User: The target is a site-specific recombinase/phage integrase from Enterobacterales, possibly just one domain of it.

Target sequence: MATTKIITQAEAFKLISWLESHNKQLFADVAVTMASLCLRVGDTVNLKFSQFKEGNTLEVLESKTGKKKEIIVPAKVWEIVERRRQAFPKDEYVFTSHSNRASGKSPVSREQVNREIKQAAESVGIKGTVGCHSFRKFASTQIFEQSNGNLALAMKALNHSDPKVTMNYLKIDVKSVGAALANIWE

Starting minibinder: SEEEELKIAEEELKDVEKMMFKIILEIDEEDDPSDVSEYYQQILKILSEEREFLRERIEELEEELEEEEE

The two are predicted to dock like this:
């Protein structure tokens, strides 16, 4: 019901640092990956190790829209994926829980990720409604601002099309979006 | 002057694109189509038409300024 706020880069770092320092690395990794790929949480938690192949773009079928998204994976995400692959070599999903009650067979739920992000936001004193979508808003907003207001680039990063702007989006290639996503943390 | 008109048009275009970006973020977060979603789509259509007008105006001004320099 209530829309989430656009968190700043400083707020994003505070949230991630809090999660990392409170034994919640799984949720920090989800947040970084969600922002760095500009994905919704549902599509992020369903990422599989098999989708990450060196030399290839990442292809995601976005569950909410049915649209395909092609992404050049930033170094930050590669580091997360490889660290988790080495730690959990038998897992199918990148983001599984290995707690006492979890088998490691299913990805962490969207609801659990959202709850952990909200708890982190409250704990570090961030005002406003913060949730998973705040990280997707952060990423696209960083792209928009860092490109001096390039609407087409930001819309391409969101994988959002507008019929009146569709030709401009077809001219934005995956490499340009990849470079922009790599810079959201800079 | 045409230089002043160009600068004004470019600033107006940036403002329009910033408003469009904010509307797109609201549409992107919406789970359900609703009257609110249709409302945002109508606003986005109006802004897109203004964006196209400003882009054409800027192209015209840029061509005029380039011709004067020759």
């Amino acid at each position: 019901m209530a829309t989430t706020k656009i968190i700043t880069q400083a707020e994003a770092f505070k949230l991630i640092s809090w999660l990392e320092s409170h034994n919640k690395q799984l949720f920090a990794d989800v947040a970084v990956t969600m922002a760095s790929l500009c994905l919704r949480v549902g599509d992020t938690v369903n990422l599989k190790f098999s989708q990450f192949k060196e030399g290839n773009t990442l292809e995601v079928l976005e569950s909410k829209t049915g649209k395909k998204k092609e992404i050049i994976v930033p170094a930050k995400v590669w580091e997360i994926v490889e660290r988790r692959r080495q730690a959990f070599p038998k897992d199918e999903y990148v983001f599984t829980s290995h707690s006492n009650r979890a088998s490691g067979k299913s990805p962490v739920s969207r609801e659990q990720v959202n709850r952990e992000i909200k708890q982190a936001a409250e704990s570090v004193g961030i005002k406003g409604t913060v949730g998973c979508h705040s990280f997707r808003k952060f990423a696209s907003t960083q792209i928009f601002e860092q490109s001096n207001g390039n609407l087409a680039l930001a819309m391409k990063a969101l994988n959002h099309s507008d019929p009146k702007v569709t030709m401009n989006y077809l001219k934005i290639d995956v490499k340009s979006v990849g470079a922009a996503l790599a810079n959201i943390w800079e | 002057s045409e230089e002043e008109e160009l600068k004004i048009a470019e600033e107006e275009l940036k403002d329009v694109e910033k408003m469009m970006f904010k509307i797109i973020l609201e549409i992107d977060e919406e789970d359900d189509p609703s009257d609110v979603s249709e409302y945002y789509q109508q606003i986005l259509k109006i802004l897109s038409e203004e964006r196209e007008f400003l882009r054409e105006r800027i192209e015209e001004l840029e061509e005029e300024l380039e011709e004067e320099e020759e």

How does the binder sit?

Advisor: Its first helix lies along the target. Binder Phe21 rests against target Ser140, Thr141, Phe144, Leu151 and Ala154, while binder Asp28 and Glu29 form salt bridges near the helix's end. All structures and outcomes here are computed, not measured, with effects coming from comparisons of predicted interfaces. Each variant is compared with the template, the best design so far.

User: Binder Ile24 contacts target Met155 and His160, Glu29 hydrogen-bonds to target Thr4 and pairs with Lys137, and Leu44 grazes target Asp162. What happens to affinity with Ile24Val, Glu29Asp and Leu44Val?

Advisor: Predicted affinity falls sharply. Val24 keeps both contacts and Val44 meets target Val165. Asp29 retains the salt bridge but loses target Thr3 and Thr4, so its shorter reach is a plausible cause.

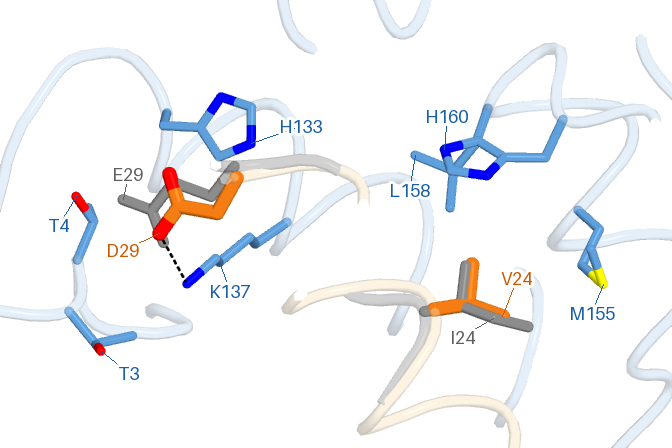
Glu29Asp and Ile24Val near target Thr4, Lys137 and Met155, with old side chains gray, new ones orange and target residues blue. Here and below, any dashes link polar atoms that lie close in one sampled model; only those that persist from model to model count as bonds in the text.

User: At two of those same positions, are Ile24Leu and Glu29Lys good or bad for binding?

Advisor: Very bad, as modelled, with no reliable placement of the binder. Lys29 would put positive charge beside target Lys137, probably repelling it, though Leu24 may contribute.

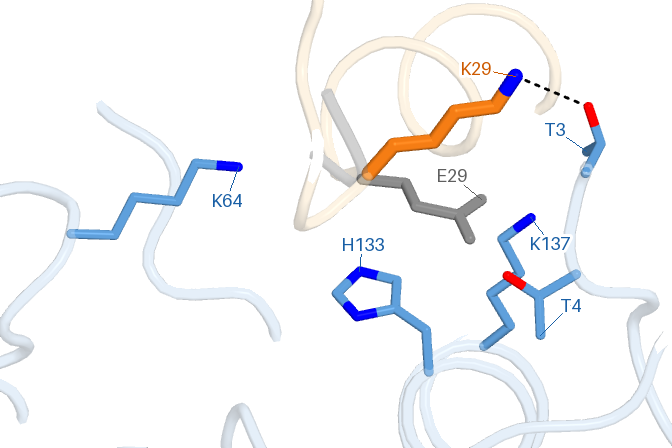
Glu29Lys with target Thr4, His133 and Lys137.

User: Binder Glu17 touches target Leu151, and Phe21 sits against the patch around target Phe144. Is the Glu17His, Phe21Thr variant stronger or weaker?

Advisor: Much weaker in the prediction, and its position is uncertain. Small, polar threonine probably cannot cover that largely hydrophobic patch.

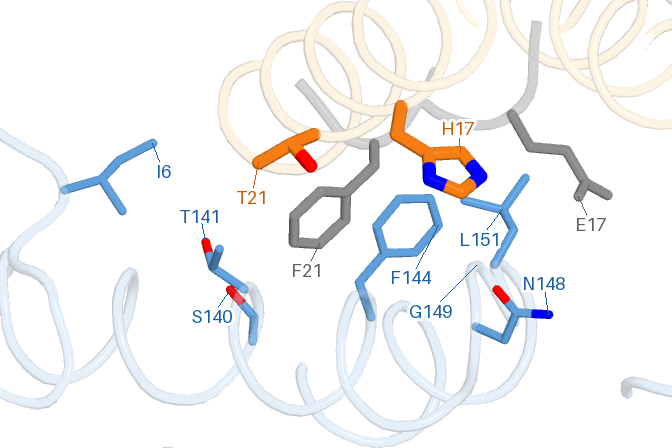
Phe21Thr and Glu17His with target Thr141, Phe144 and Leu151.

User: Lys45 and Glu52, on the binder's second helix, have no steady contacts. What do Lys45Glu and Glu52Asn do to affinity?

Advisor: Predicted affinity holds steady. Glu45 forms a salt bridge with target Lys164, and neighbors gain contacts along that loop. Such an exposed charge pair may add little in water.

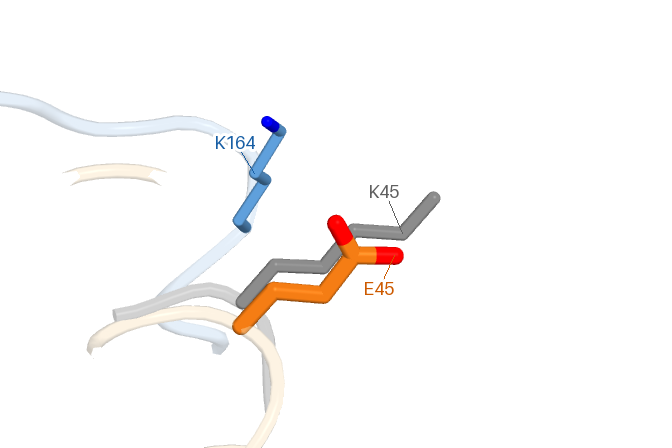
Lys45Glu with target Lys164.

User: Binder Glu17 touches target Leu151, while Ser37 has no partner. Are Glu17His and Ser37Asp good or bad?

Advisor: Neither, by prediction. His17 adds contact with target Phe144, and Asp37 stays free. Since histidine is tolerated here, Phe21Thr probably caused the earlier loss.

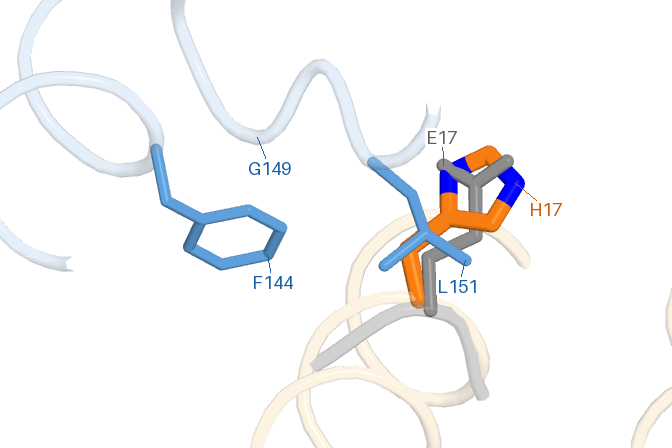
Glu17His with target Phe144 and Leu151.

User: Binder Leu25 leans on target Ile6. Do Glu17Met, Leu25Val and Leu44Ile together make a stronger or weaker binder?

Advisor: A weaker one is predicted. Met17 keeps target Leu151, Ile44 only brushes target Lys164 and Val165, and Val25 trades target Ile6 for Lys137. Shorter, beta-branched valine may fit poorly, but its effect is not isolated.

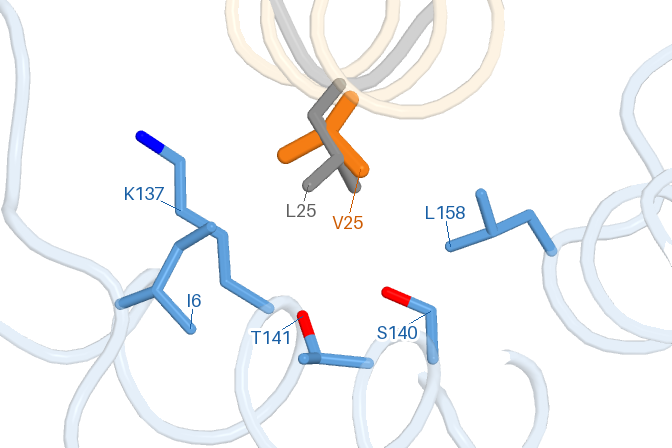
Leu25Val with target Ile6 and Lys137.

User: Binder Glu26 skims target Thr3 and Lys137, and Phe21 covers its patch. What happens with Phe21Leu and Glu26Ile?

Advisor: Computed affinity falls. Leu21 keeps target Phe144 and Leu151 but loses the rest, and Ile26 has no steady contact. Reduced packing or the lost negative charge near target Lys137 could be responsible.

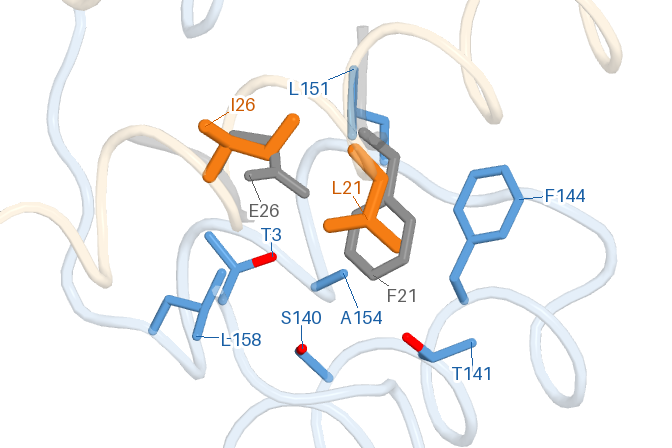
Phe21Leu and Glu26Ile with target Thr3, Phe144 and Leu151.

User: Binder Glu49 and Arg55 lightly touch target Lys164 and Asn168, respectively. Are Glu49Met and Arg55Leu good or bad?

Advisor: Neither, as modelled. The new side chains find no steady partners, suggesting that these positions are peripheral.

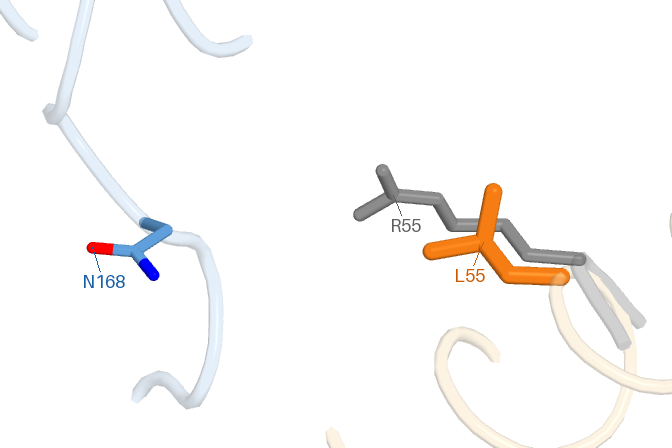
Arg55Leu with target Asn168.

User: Binder Asp28 pairs with target Arg40 and Arg136 and hydrogen-bonds to His133. With Phe21 and Glu26 sitting as before, is Phe21Arg, Glu26Val, Asp28Pro stronger or weaker?

Advisor: Far weaker by prediction, with no dependable binding pose. Arginine brings charge to a hydrophobic patch, while proline removes the salt bridges and may distort the helix. Any of the three could contribute.

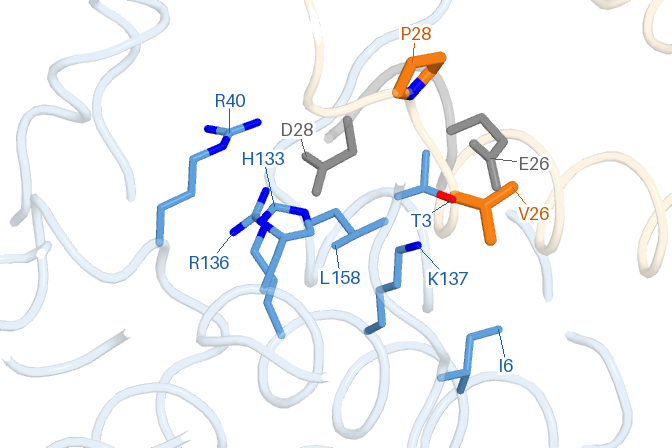
Asp28Pro and Glu26Val, laid onto the earlier design's pose, with target Arg40, Arg136 and Lys137.

User: Binder Lys14 just reaches target Asn148, and Glu50 has no partner. What do Lys14Tyr and Glu50Lys do to affinity?

Advisor: Predicted affinity rises, and this becomes the template. Tyr14 lies against target Phe144, Asn148 and Gly149, and binder Glu17 also meets that phenylalanine. Lys50 makes no steady contact, so the aromatic ring extending the packed surface is the likelier cause.

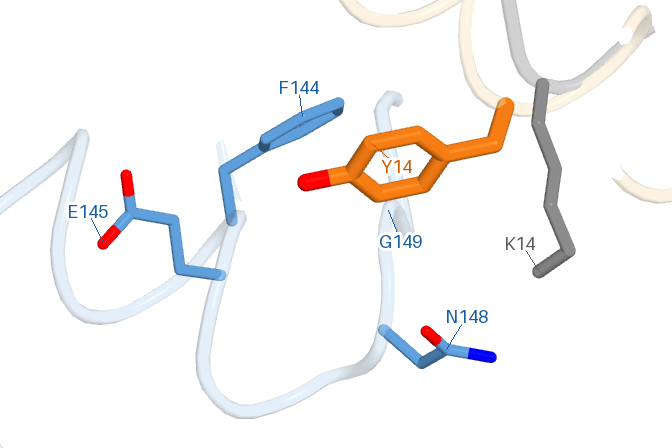
Lys14Tyr with target Phe144, Asn148 and Gly149.

User: In this template, Leu44 contacts target Val165 and Arg51 hydrogen-bonds to the backbone of target Thr166. Are Leu44Tyr and Arg51Ala good or bad?

Advisor: Neither is the prediction, so the template stays. Tyr44 moves to target Pro163, several second-helix contacts disappear, and binder Asp28 gains target His160. Gains may offset losses, or these contacts may matter little.

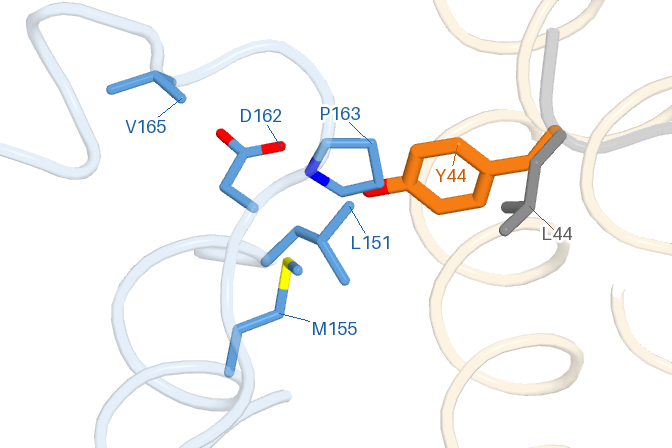
Leu44Tyr with target Pro163 and Val165.

User: Binder Phe21 still occupies its patch, while Arg55 and Glu70 have no steady partners. Is Phe21Leu, Arg55Phe, Glu70Gln stronger or weaker?

Advisor: Stronger, as computed, and all three carry forward. Leu21 contacts target Phe144, Leu151 and Ala154, while Phe55 and Gln70 stay free. Binder Leu25 gains target Leu158, and Glu26 hydrogen-bonds to target Thr3. Leu21 fared worse alongside Ile26, so keeping Glu26 or having Tyr14 may matter; leucine alone cannot be credited.

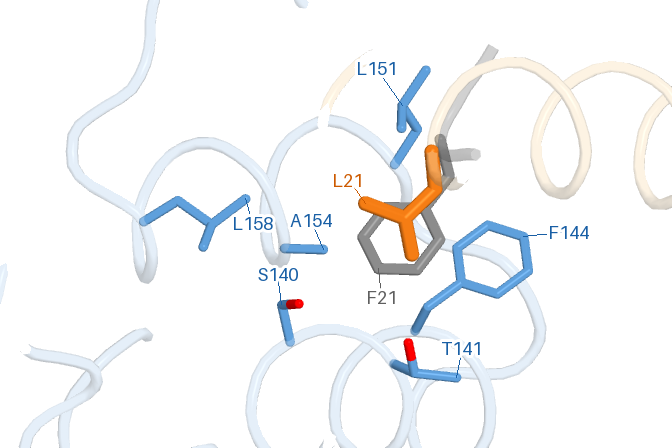
Phe21Leu with target Phe144, Leu151 and Ala154.

User: Binder Asp35, Val36 and Glu56 lack steady contacts. What happens with Asp35Pro, Val36Leu and Glu56Lys?

Advisor: Predicted affinity holds steady, leaving the template unchanged. Their replacements also stay clear of the target, which probably explains it.

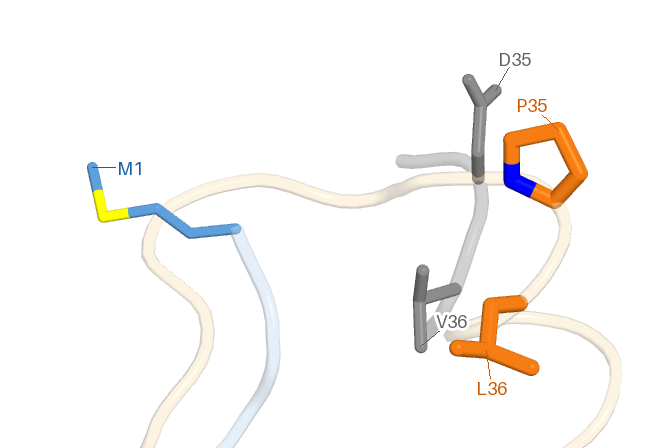
Val36Leu and Asp35Pro with target Met1.

User: Binder Glu26 now engages target Thr3 and Lys137, Gln41 hydrogen-bonds to target Asp162 and Lys164, and Arg51 to target Thr166. Are Glu26Asp, Gln41Asn and Arg51Tyr good or bad?

Advisor: Bad for predicted binding. Asp26 keeps the salt bridge but loses target Thr3, and Asn41 loses its partners. Tyr51 finds target Val165 and Asn168 instead. The two shortened side chains probably lack the reach.

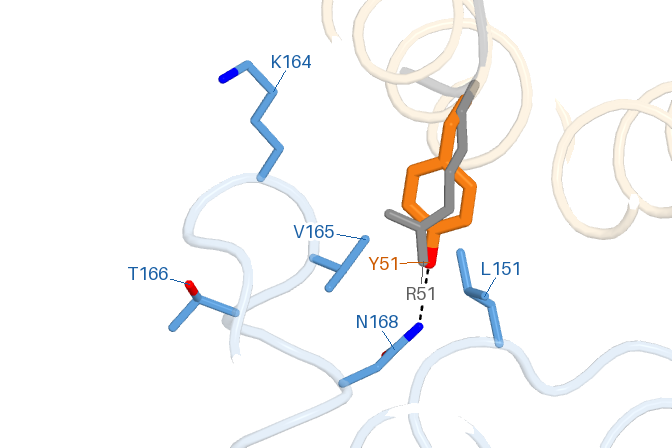
Arg51Tyr with target Val165, Thr166 and Asn168.

User: Binder Glu17 touches target Phe144 and Leu151, and Leu25 contacts target Ile6, Lys137 and Leu158. Is Glu17Arg, Leu25Asn stronger or weaker?

Advisor: Much weaker, as modelled, with no trustworthy pose. Asparagine would put a polar amide between hydrophobic side chains, a likely penalty, although Arg17 could share responsibility.

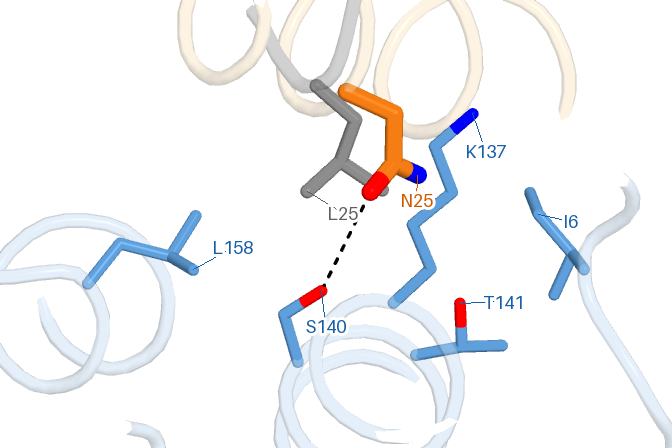
Leu25Asn with target Ile6, Lys137 and Leu158.

User: What happens when Glu17Arg comes instead with Ser1Gly, at the binder's free tip?

Advisor: Predicted affinity holds steady. Arg17 keeps target Phe144 but loses Leu151, and some second-helix hydrogen bonds vanish. Arginine's tolerance here points to Leu25Asn as the previous problem.

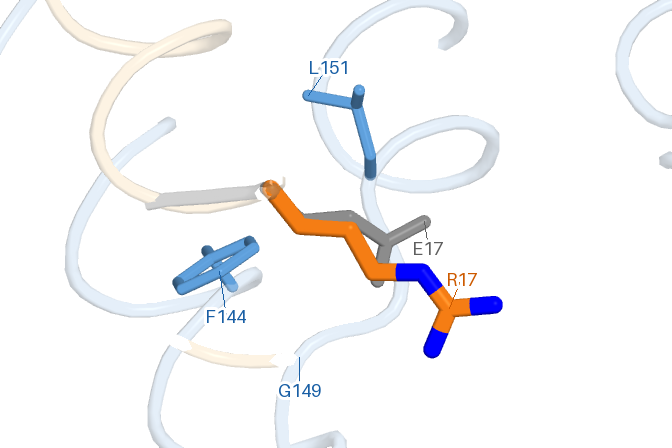
Glu17Arg with target Phe144 and Leu151.

User: Binder Ile27 grazes target His160, and Asp28 pairs with target Arg40 and Arg136. Are Ile27Phe and Asp28Thr good or bad?

Advisor: Very bad, by prediction. Phe27 only brushes target Asp162. Thr28 keeps a backbone hydrogen bond to target Lys64 and touches His160, but loses both salt bridges and the bond to His133. Leaving those arginines without an acidic partner is the likely cost.

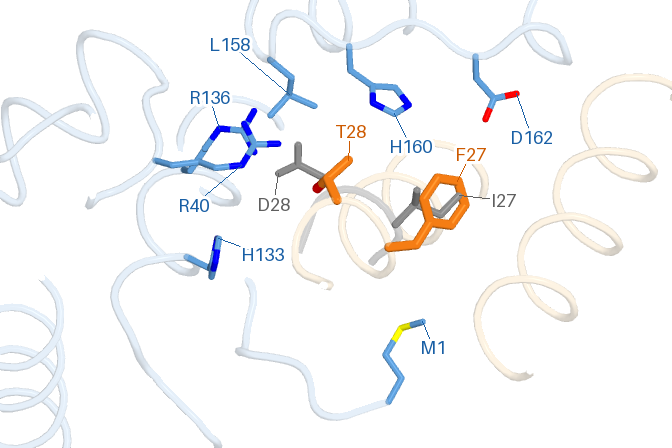
Asp28Thr and Ile27Phe with target Arg40, Arg136 and His160.

User: Binder Lys18 rests on target Phe144, and the backbone of Glu30 hydrogen-bonds to target Lys64. Is Lys18Leu, Glu30Lys stronger or weaker?

Advisor: Neither; it is predicted to bind equivalently, and the template stays. Both contacts persist, presumably because leucine can replace lysine's hydrocarbon stretch and a backbone bond needs no particular side chain.

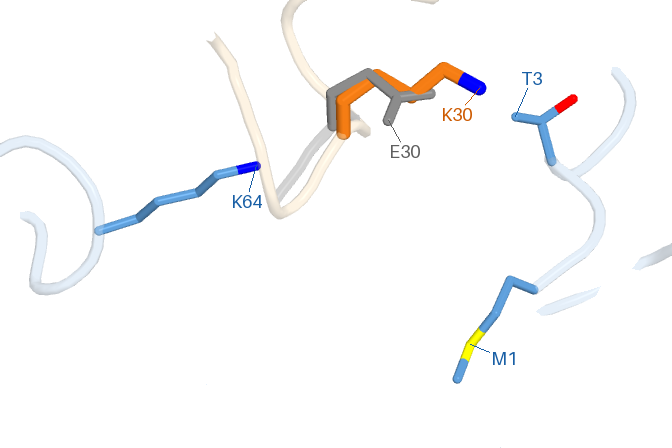
Glu30Lys with target Thr3 and Lys64.

User: Which design is best overall?

Advisor: The one carrying Lys14Tyr, Phe21Leu, Glu50Lys, Arg55Phe and Glu70Gln. It is predicted to bind far better than the start, with a confidently modelled interface.

Final sequence: SEEEELKIAEEELYDVEKMMLKIILEIDEEDDPSDVSEYYQQILKILSEKREFLFERIEELEEELEEEEQ

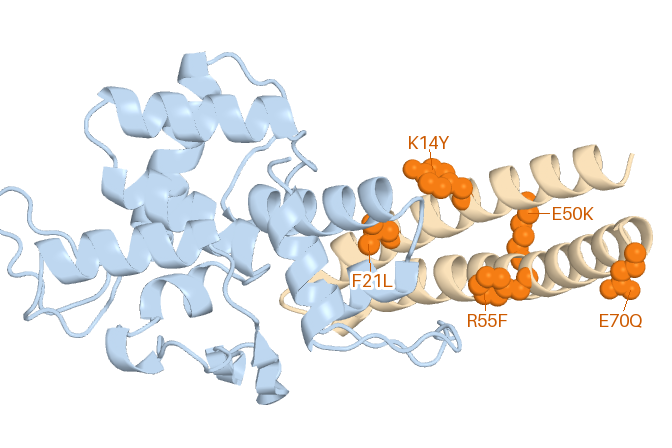
The final complex, with the target pale blue, the binder pale orange and side chains that differ from the start as orange spheres.

User: What does this target want from a binder?

Advisor: The predictions favor a hydrophobic helix face ending in an acidic cluster. The face has tyrosine at binder position 14 beside target Phe144, leucine or phenylalanine at 21 against target Phe144 and Leu151, isoleucine at 24 against target Met155, and leucine at 25 between target Ile6 and Leu158. The cluster has Asp28 for target Arg40 and Arg136, with Glu26 and Glu29 long enough to reach both target Lys137 and the threonines near the target's N-terminus.

Binder positions 17, 18 and 30 and much of the second helix appear tolerant, though Gln41 may be worth keeping. The predictions disfavor polar or charged residues at 21 and 25, losing the negative charge at 28 or 29, and shortening either glutamate, although each of these was tested only alongside other substitutions.